Nanobody design against glutaredoxin

The surface of glutaredoxin covered by this nanobody spans a loop, a strand and neighbouring helices, and it mixes hydrophobic side chains with acidic ones. All the structures and binding effects described here are computed, and none is measured.

Target sequence: MSDVQEFIRETVTQHPVVLFMKGTAQFPQCGFSGKAIQILKSCGVKKLVTVNVLEDDEVRQGIKEFSSWPTIPQLYVAGEFIGGSDIMNEMNESGELKTLLEQSGATA

Starting nanobody: EVKLVESGGGLVQPGGSLRLSCAASGSIDNFIRIGWYRQTPGKQRDLVADIFRIGFTRYGDSVKGRFTISRDNTKNTVYLQMNSLKPEDTAVYYCYGFGGLLLTYWGQGTQVTVSS

The predicted pose of the binder on its target:
Amino acid sequence: MSDVQEFIRETVTQHPVVLFMKGTAQFPQCGFSGKAIQILKSCGVKKLVTVNVLEDDEVRQGIKEFSSWPTIPQLYVAGEFIGGSDIMNEMNESGELKTLLEQSGATA
Amino acid sequence: EVKLVESGGGLVQPGGSLRLSCAASGSIDNFIRIGWYRQTPGKQRDLVADIFRIGFTRYGDSVKGRFTISRDNTKNTVYLQMNSLKPEDTAVYYCYGFGGLLLTYWGQGTQVTVSS
Repeated sequence: MSDVQEFIRETVTQHPVVLFMKGTAQFPQCGFSGKAIQILKSCGVKKLVTVNVLEDDEVRQGIKEFSSWPTIPQLYVAGEFIGGSDIMNEMNESGELKTLLEQSGATA
Repeated sequence: EVKLVESGGGLVQPGGSLRLSCAASGSIDNFIRIGWYRQTPGKQRDLVADIFRIGFTRYGDSVKGRFTISRDNTKNTVYLQMNSLKPEDTAVYYCYGFGGLLLTYWGQGTQVTVSS
């Protein structure tokens, strides 16, 4: 496992909720990343860690290899890859995302 | 409780094909994603392929272009078509389903051996 793969693994396992995104939570740089932030806020997430992939090309490429998922954003909950924007939307509409986030302790 | 049962493993020569099946005891639409991992002795389980409820698929780098995942919701079954098999594909193949709520369901595994 490369150094960037180890960084990603440690990041997603050490925090209840991690979003790899373009930009920051305050200033998203992509509509999909902005939508992901809005969804997480609507679920009541309080302990969100974000990683801005525009600041580090190795992380940007590494996260795609780590998850075998080709796009940004990417959501991780309790170390588990959940999905990107479309999967977050579907799980939000069904209520499954809010339940998952509550069970991870991210909304307390 | 959902059970996952694999079938279709076996011994095959290099270059051959196998089709794995994973039958679920309940609706596979209850999983956010369902698919296959494989494991060789002494190593971690590696993603082979999975399919999300909304239709996206993932493939491990070593199987892209050779393996195809598919599903039949009316039979609650997921299939893995494995073509152009190599000795390096020898492993125990596990069906898995991710149902949300931090729950992952695993089958018992089926052995695939690629050897001349």

Residues are numbered sequentially along each chain, not by an antibody scheme. Changes are always in the binder, and each variant is compared with the current lead, initially the starting design.

The first variant is I32W+F98K. Ile32 in CDR1 rests against the target's Met91, and Phe98 in CDR3 against its Glu80 and Ile82. The pair is predicted to diminish binding greatly. No reliable pose emerges, but tryptophan may be too bulky, and lysine may cover Ile82 poorly.

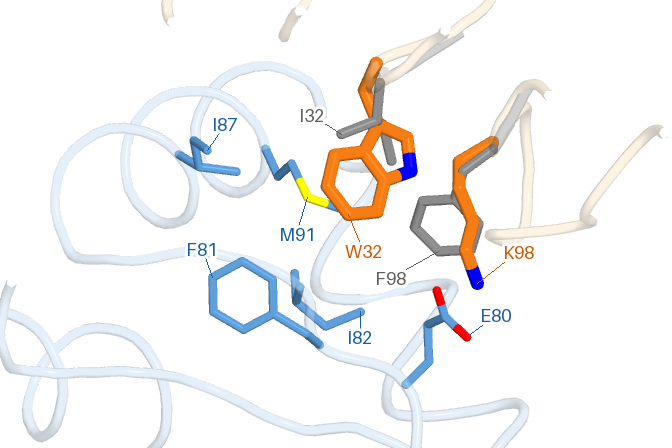
I32W+F98K overlaid on the lead's pose, with old side chains gray, new ones orange, and target residues including Glu80, Ile82 and Met91 blue. Only one of the repeated predictions is pictured each time, with dashes for its possible hydrogen bonds; the text goes by what most predictions agree on, which may be fewer bonds.

R58T+F98Y alters Phe98 along with Arg58 in CDR2, which hydrogen-bonds to the target's Ser67 backbone and lies against its Ser68, Trp69 and Phe81. The calculation strongly disfavors it. The placement is uncertain, though threonine is probably too short to do arginine's work.

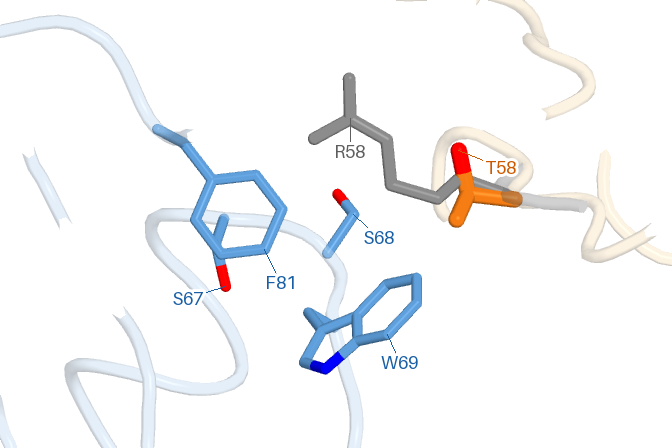
R58T overlaid near the target's Ser67, Ser68, Trp69 and Phe81.

F98D+L101I replaces the same CDR3 ring and Leu101, which contacts the target's Thr99 and Gln103. Predicted affinity falls steeply. There is no dependable structure to inspect, but aspartate could be repelled by the target's Glu80.

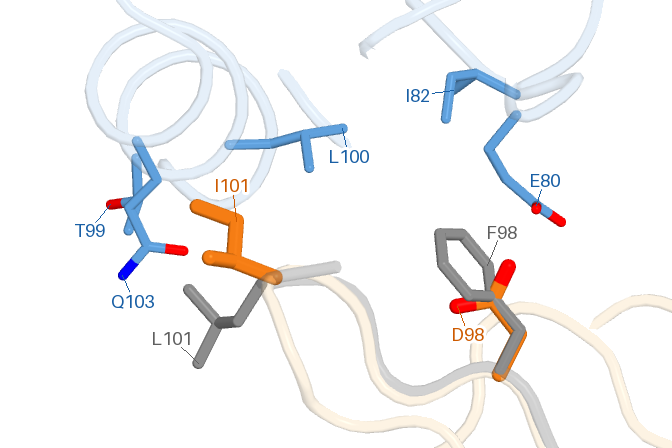
F98D+L101I overlaid near the target's Glu80, Ile82, Thr99 and Gln103.

In F52S+L102F, the outgoing Phe52 of CDR2 covers the target's Trp69 and Ile87, while Leu102 of CDR3 meets its Ala78 and Leu100. The result is a large predicted loss, with no settled binding mode. Serine would presumably leave that hydrophobic patch exposed.

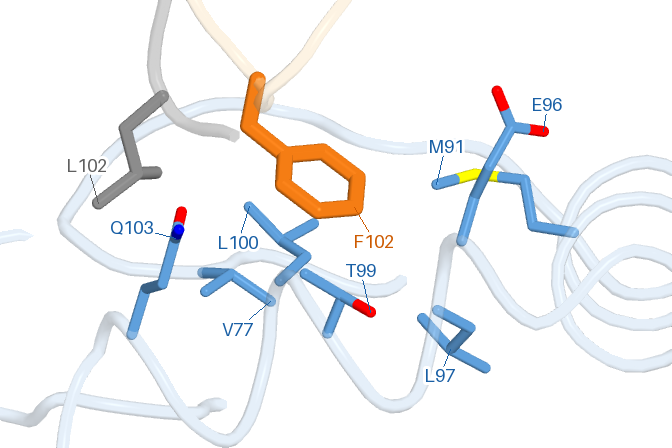
L102F overlaid near the target's Thr99, Leu100 and Gln103.

I54M+L101W changes Leu101 together with Ile54, a CDR2 residue lying along the target's Asp86, Ile87 and Glu90. It comes out far behind in the prediction. Without a trustworthy pose the cause is unclear, although flexible methionine or bulky tryptophan could each disturb the fit.

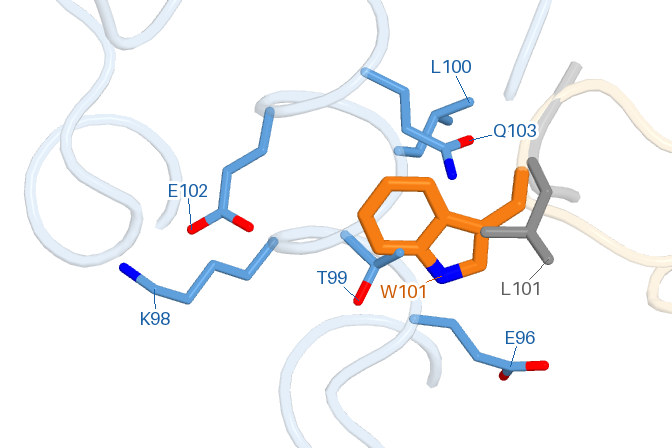
L101W overlaid near the target's Thr99, Glu102 and Gln103.

F52W+R58K makes conservative swaps at the two binder residues flanking the target's Trp69. Predicted binding drops sharply, and the binder is not placed with any certainty. Tryptophan may crowd the site, and lysine keeps arginine's charge but lacks its flat, hydrogen-bonding guanidinium group.

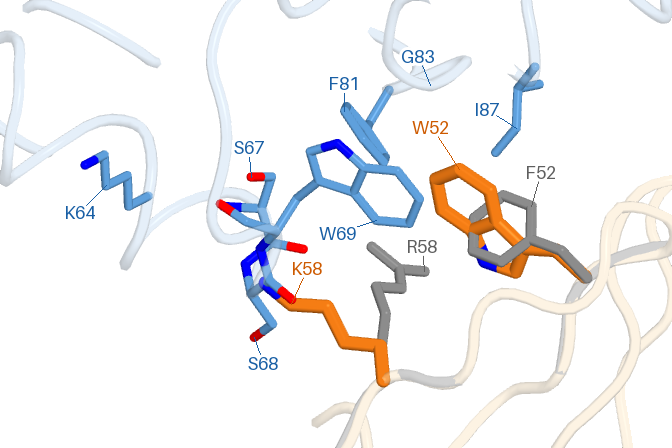
F52W+R58K overlaid near the target's Ser67, Trp69, Phe81 and Ile87.

R58M+Y59H pairs another Arg58 replacement with a change at Tyr59, which only grazes the target's Ser68. This is heavily disfavored by the calculation and yields no credible pose. Methionine is long, but its side chain cannot donate the hydrogen bond to the target's Ser67.

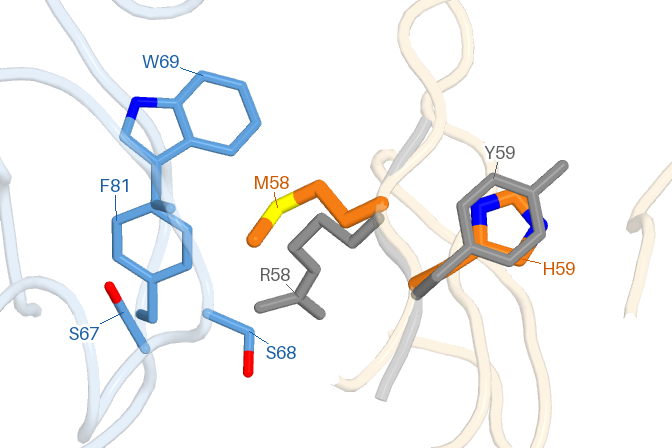
R58M+Y59H beside the target's Ser67, Ser68, Trp69 and Phe81.

I32L+L102R changes the binder's contact with the target's Met91 and its contact with Ala78 and Leu100. A large predicted loss follows, leaving the pose unresolved. Arginine may bring an unwelcome charge to a nonpolar spot, and leucine's different branching could also matter.

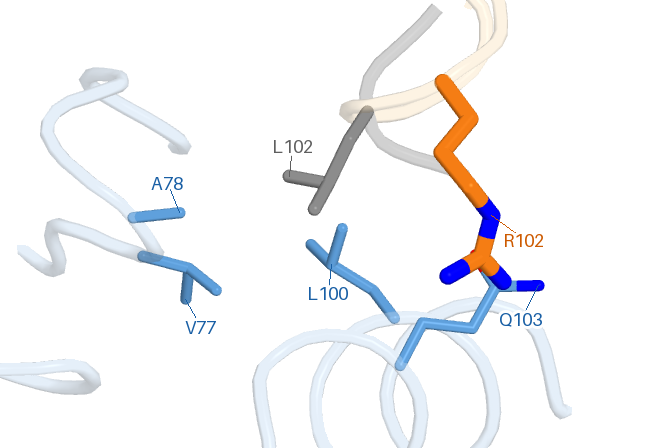
L102R overlaid near the target's Val77, Ala78 and Leu100.

Next is F56R+G100P. Phe56 in CDR2 sits against the target's Trp69, Asp86 and Ile87, whereas Gly100 in CDR3 makes no lasting contact. The pair is predicted to boost binding and becomes the current lead. Arg56 keeps the Trp69 contact and forms a salt bridge with Asp86, while Pro100 still has no steady partner. The binder's Phe98 shifts from the target's Glu80 to its Leu100, Leu102 trades Ala78 for Thr99, and Ile32 gains Glu96. Proline may stiffen CDR3 in a useful shape, but its effect cannot be separated from that of the arginine.

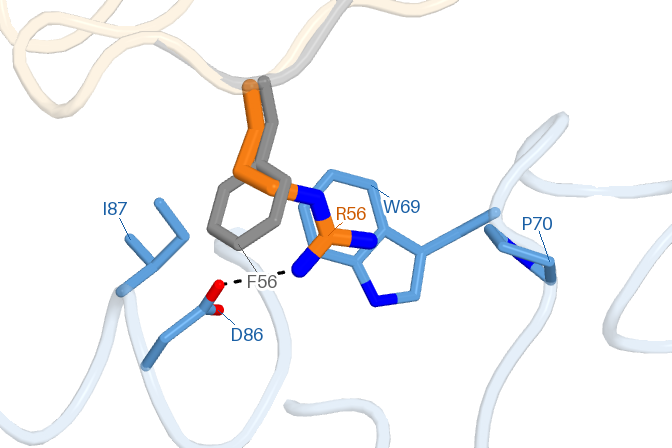
F56R beside the target's Trp69, Asp86 and Ile87.

On this new lead, R33M+F52V replaces Phe52 and the CDR1 residue Arg33, which forms a salt bridge with the target's Glu80 and a hydrogen bond to its Phe81 backbone. Predicted affinity falls a long way, and no convincing complex forms. Methionine can reproduce neither polar interaction, and valine probably covers less of the target's Trp69 and Ile87.

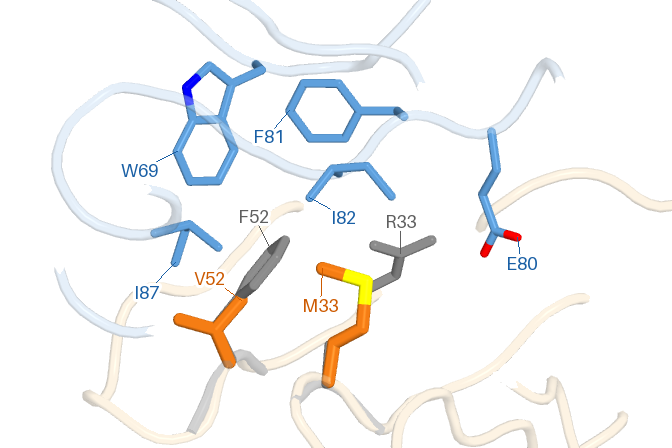
R33M+F52V overlaid near the target's Trp69, Glu80, Phe81 and Ile87.

I32L+R53Y involves Ile32, now touching the target's Met91 and Glu96, and Arg53 of CDR2, which forms salt bridges with its Glu90 and Glu96. The variant finishes far behind in the prediction. Its pose is unreliable, but losing the positive charge between two glutamates is a plausible cause.

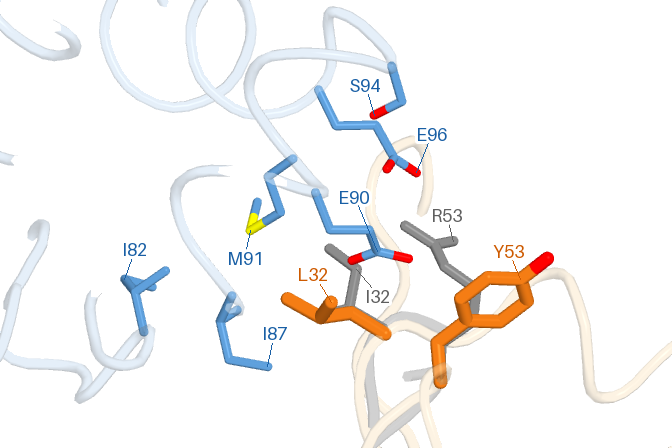
I32L+R53Y overlaid near the target's Glu90, Met91 and Glu96.

F52Y+R53H changes the ring on the target's Trp69 and Ile87 and the arginine between its glutamates. The calculation disfavors it by a wide margin. Tyr52 keeps the ring contacts and adds a hydrogen bond to the target's Ile82 backbone, but His53 only brushes Glu96, and the binder's Ile54 loses Asp86. The missing salt bridges likely outweigh anything the new bond supplies.

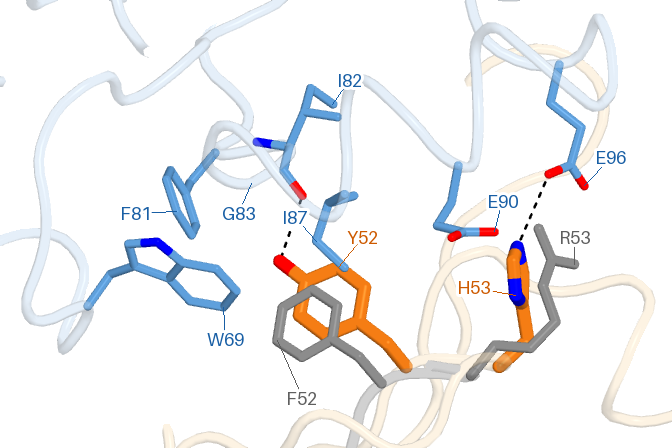
F52Y+R53H beside the target's Trp69, Ile82, Glu90 and Glu96.

I32N+R53Y returns to the binder residues facing the target's Glu90, Met91 and Glu96. It is predicted to diminish binding severely, with no well-defined pose. Tyrosine again removes the charge, and polar asparagine is probably a poor partner for Met91.

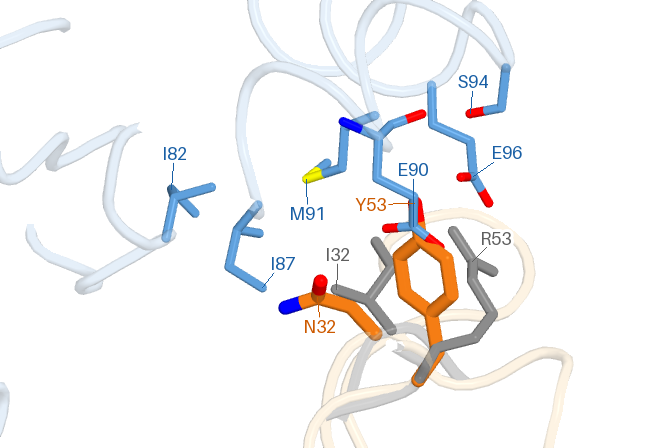
I32N+R53Y overlaid near the target's Glu90, Met91 and Glu96.

R53T+R58V replaces both the arginine bridging the target's glutamates and the one bonded to its Ser67. The predicted loss is large. Thr53 barely reaches the target's Ile87, Met91 and Glu96, while Val58 retains Ser68 and Trp69 but loses Phe81 and the hydrogen bond. These short side chains appear to lack the reach and polar bonding of arginine.

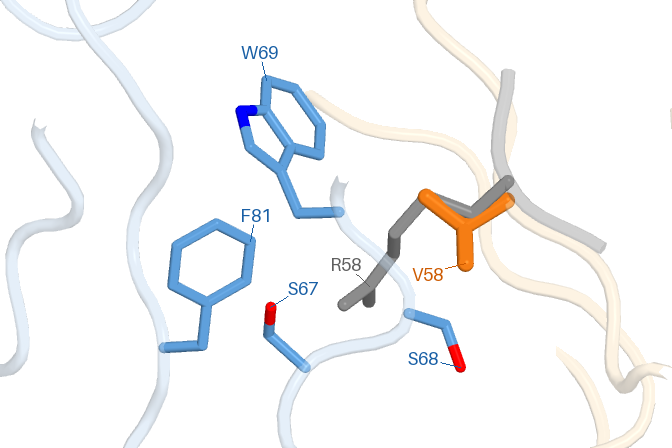
R58V beside the target's Ser67, Ser68, Trp69 and Phe81.

F52Y+R56F changes Phe52, on the target's Trp69 and Ile87, and reverts Arg56, which touches Trp69 and pairs with Asp86. It comes out ahead in the prediction and becomes the current lead. Tyr52 again bonds to the target's Ile82 backbone, this time with the binder's Arg53 intact. Phe56 gives up the salt bridge and lies against Trp69, Asp86 and Ile87. The added hydrogen bond and renewed hydrophobic cover may both help, and the Asp86 salt bridge seems dispensable.

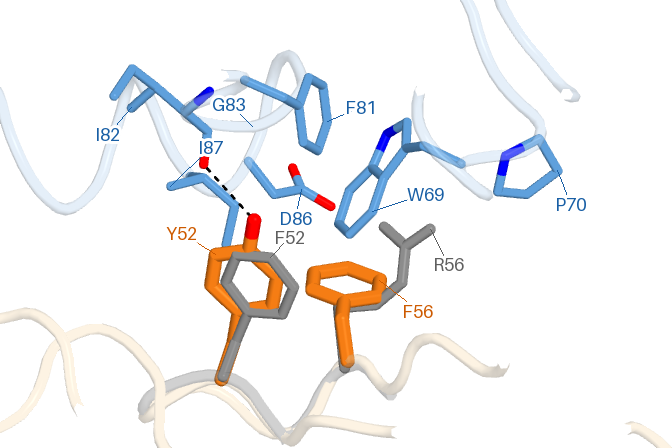
F52Y+R56F beside the target's Trp69, Ile82, Asp86 and Ile87.

R53Q+F98V replaces Arg53, still paired with the target's Glu90 and Glu96, and Phe98, now resting on its Leu100. Predicted affinity falls sharply, and the pose becomes uncertain. Neutral glutamine cannot form salt bridges, and valine may not reach Leu100.

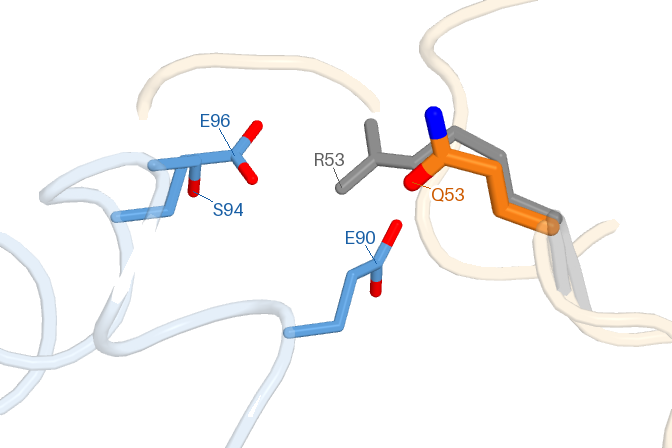
R53Q overlaid near the target's Glu90, Ser94 and Glu96.

The best design overall is the lead produced by F52Y+R56F. With Phe56 restored, it differs from the start only by F52Y+G100P, yet it shows a large predicted gain and a confidently modelled interface.

Final nanobody: EVKLVESGGGLVQPGGSLRLSCAASGSIDNFIRIGWYRQTPGKQRDLVADIYRIGFTRYGDSVKGRFTISRDNTKNTVYLQMNSLKPEDTAVYYCYGFGPLLLTYWGQGTQVTVSS

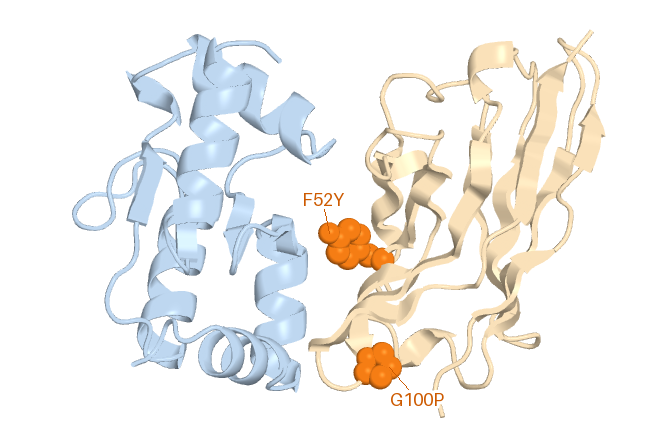
The whole final complex, with the target pale blue, the binder pale orange, and the side chains from F52Y+G100P as orange spheres.

Against this target, the predictions favor aromatic rings at binder positions 52 and 56 and isoleucine at 54, covering the patch around the target's Trp69 and Ile87. Tyrosine at 52 also reaches the target's Ile82 backbone. Arginines supply the polar anchors: Arg53 for the target's Glu90 and Glu96, Arg58 for its Ser67 backbone, and Arg33 for its Phe81 backbone. The favored design also keeps hydrophobic Ile32 on the target's Met91 and Phe98 and Leu102 on its Leu100, with proline at binder position 100 possibly bracing CDR3.

The predictions argue against replacing those three arginines, shrinking the ring at 52, or putting charge at 98 or 102. Because every variant carries two changes, these preferences are inferences, best supported at Arg53, Arg58 and Phe98, where several different replacements all accompany large predicted losses.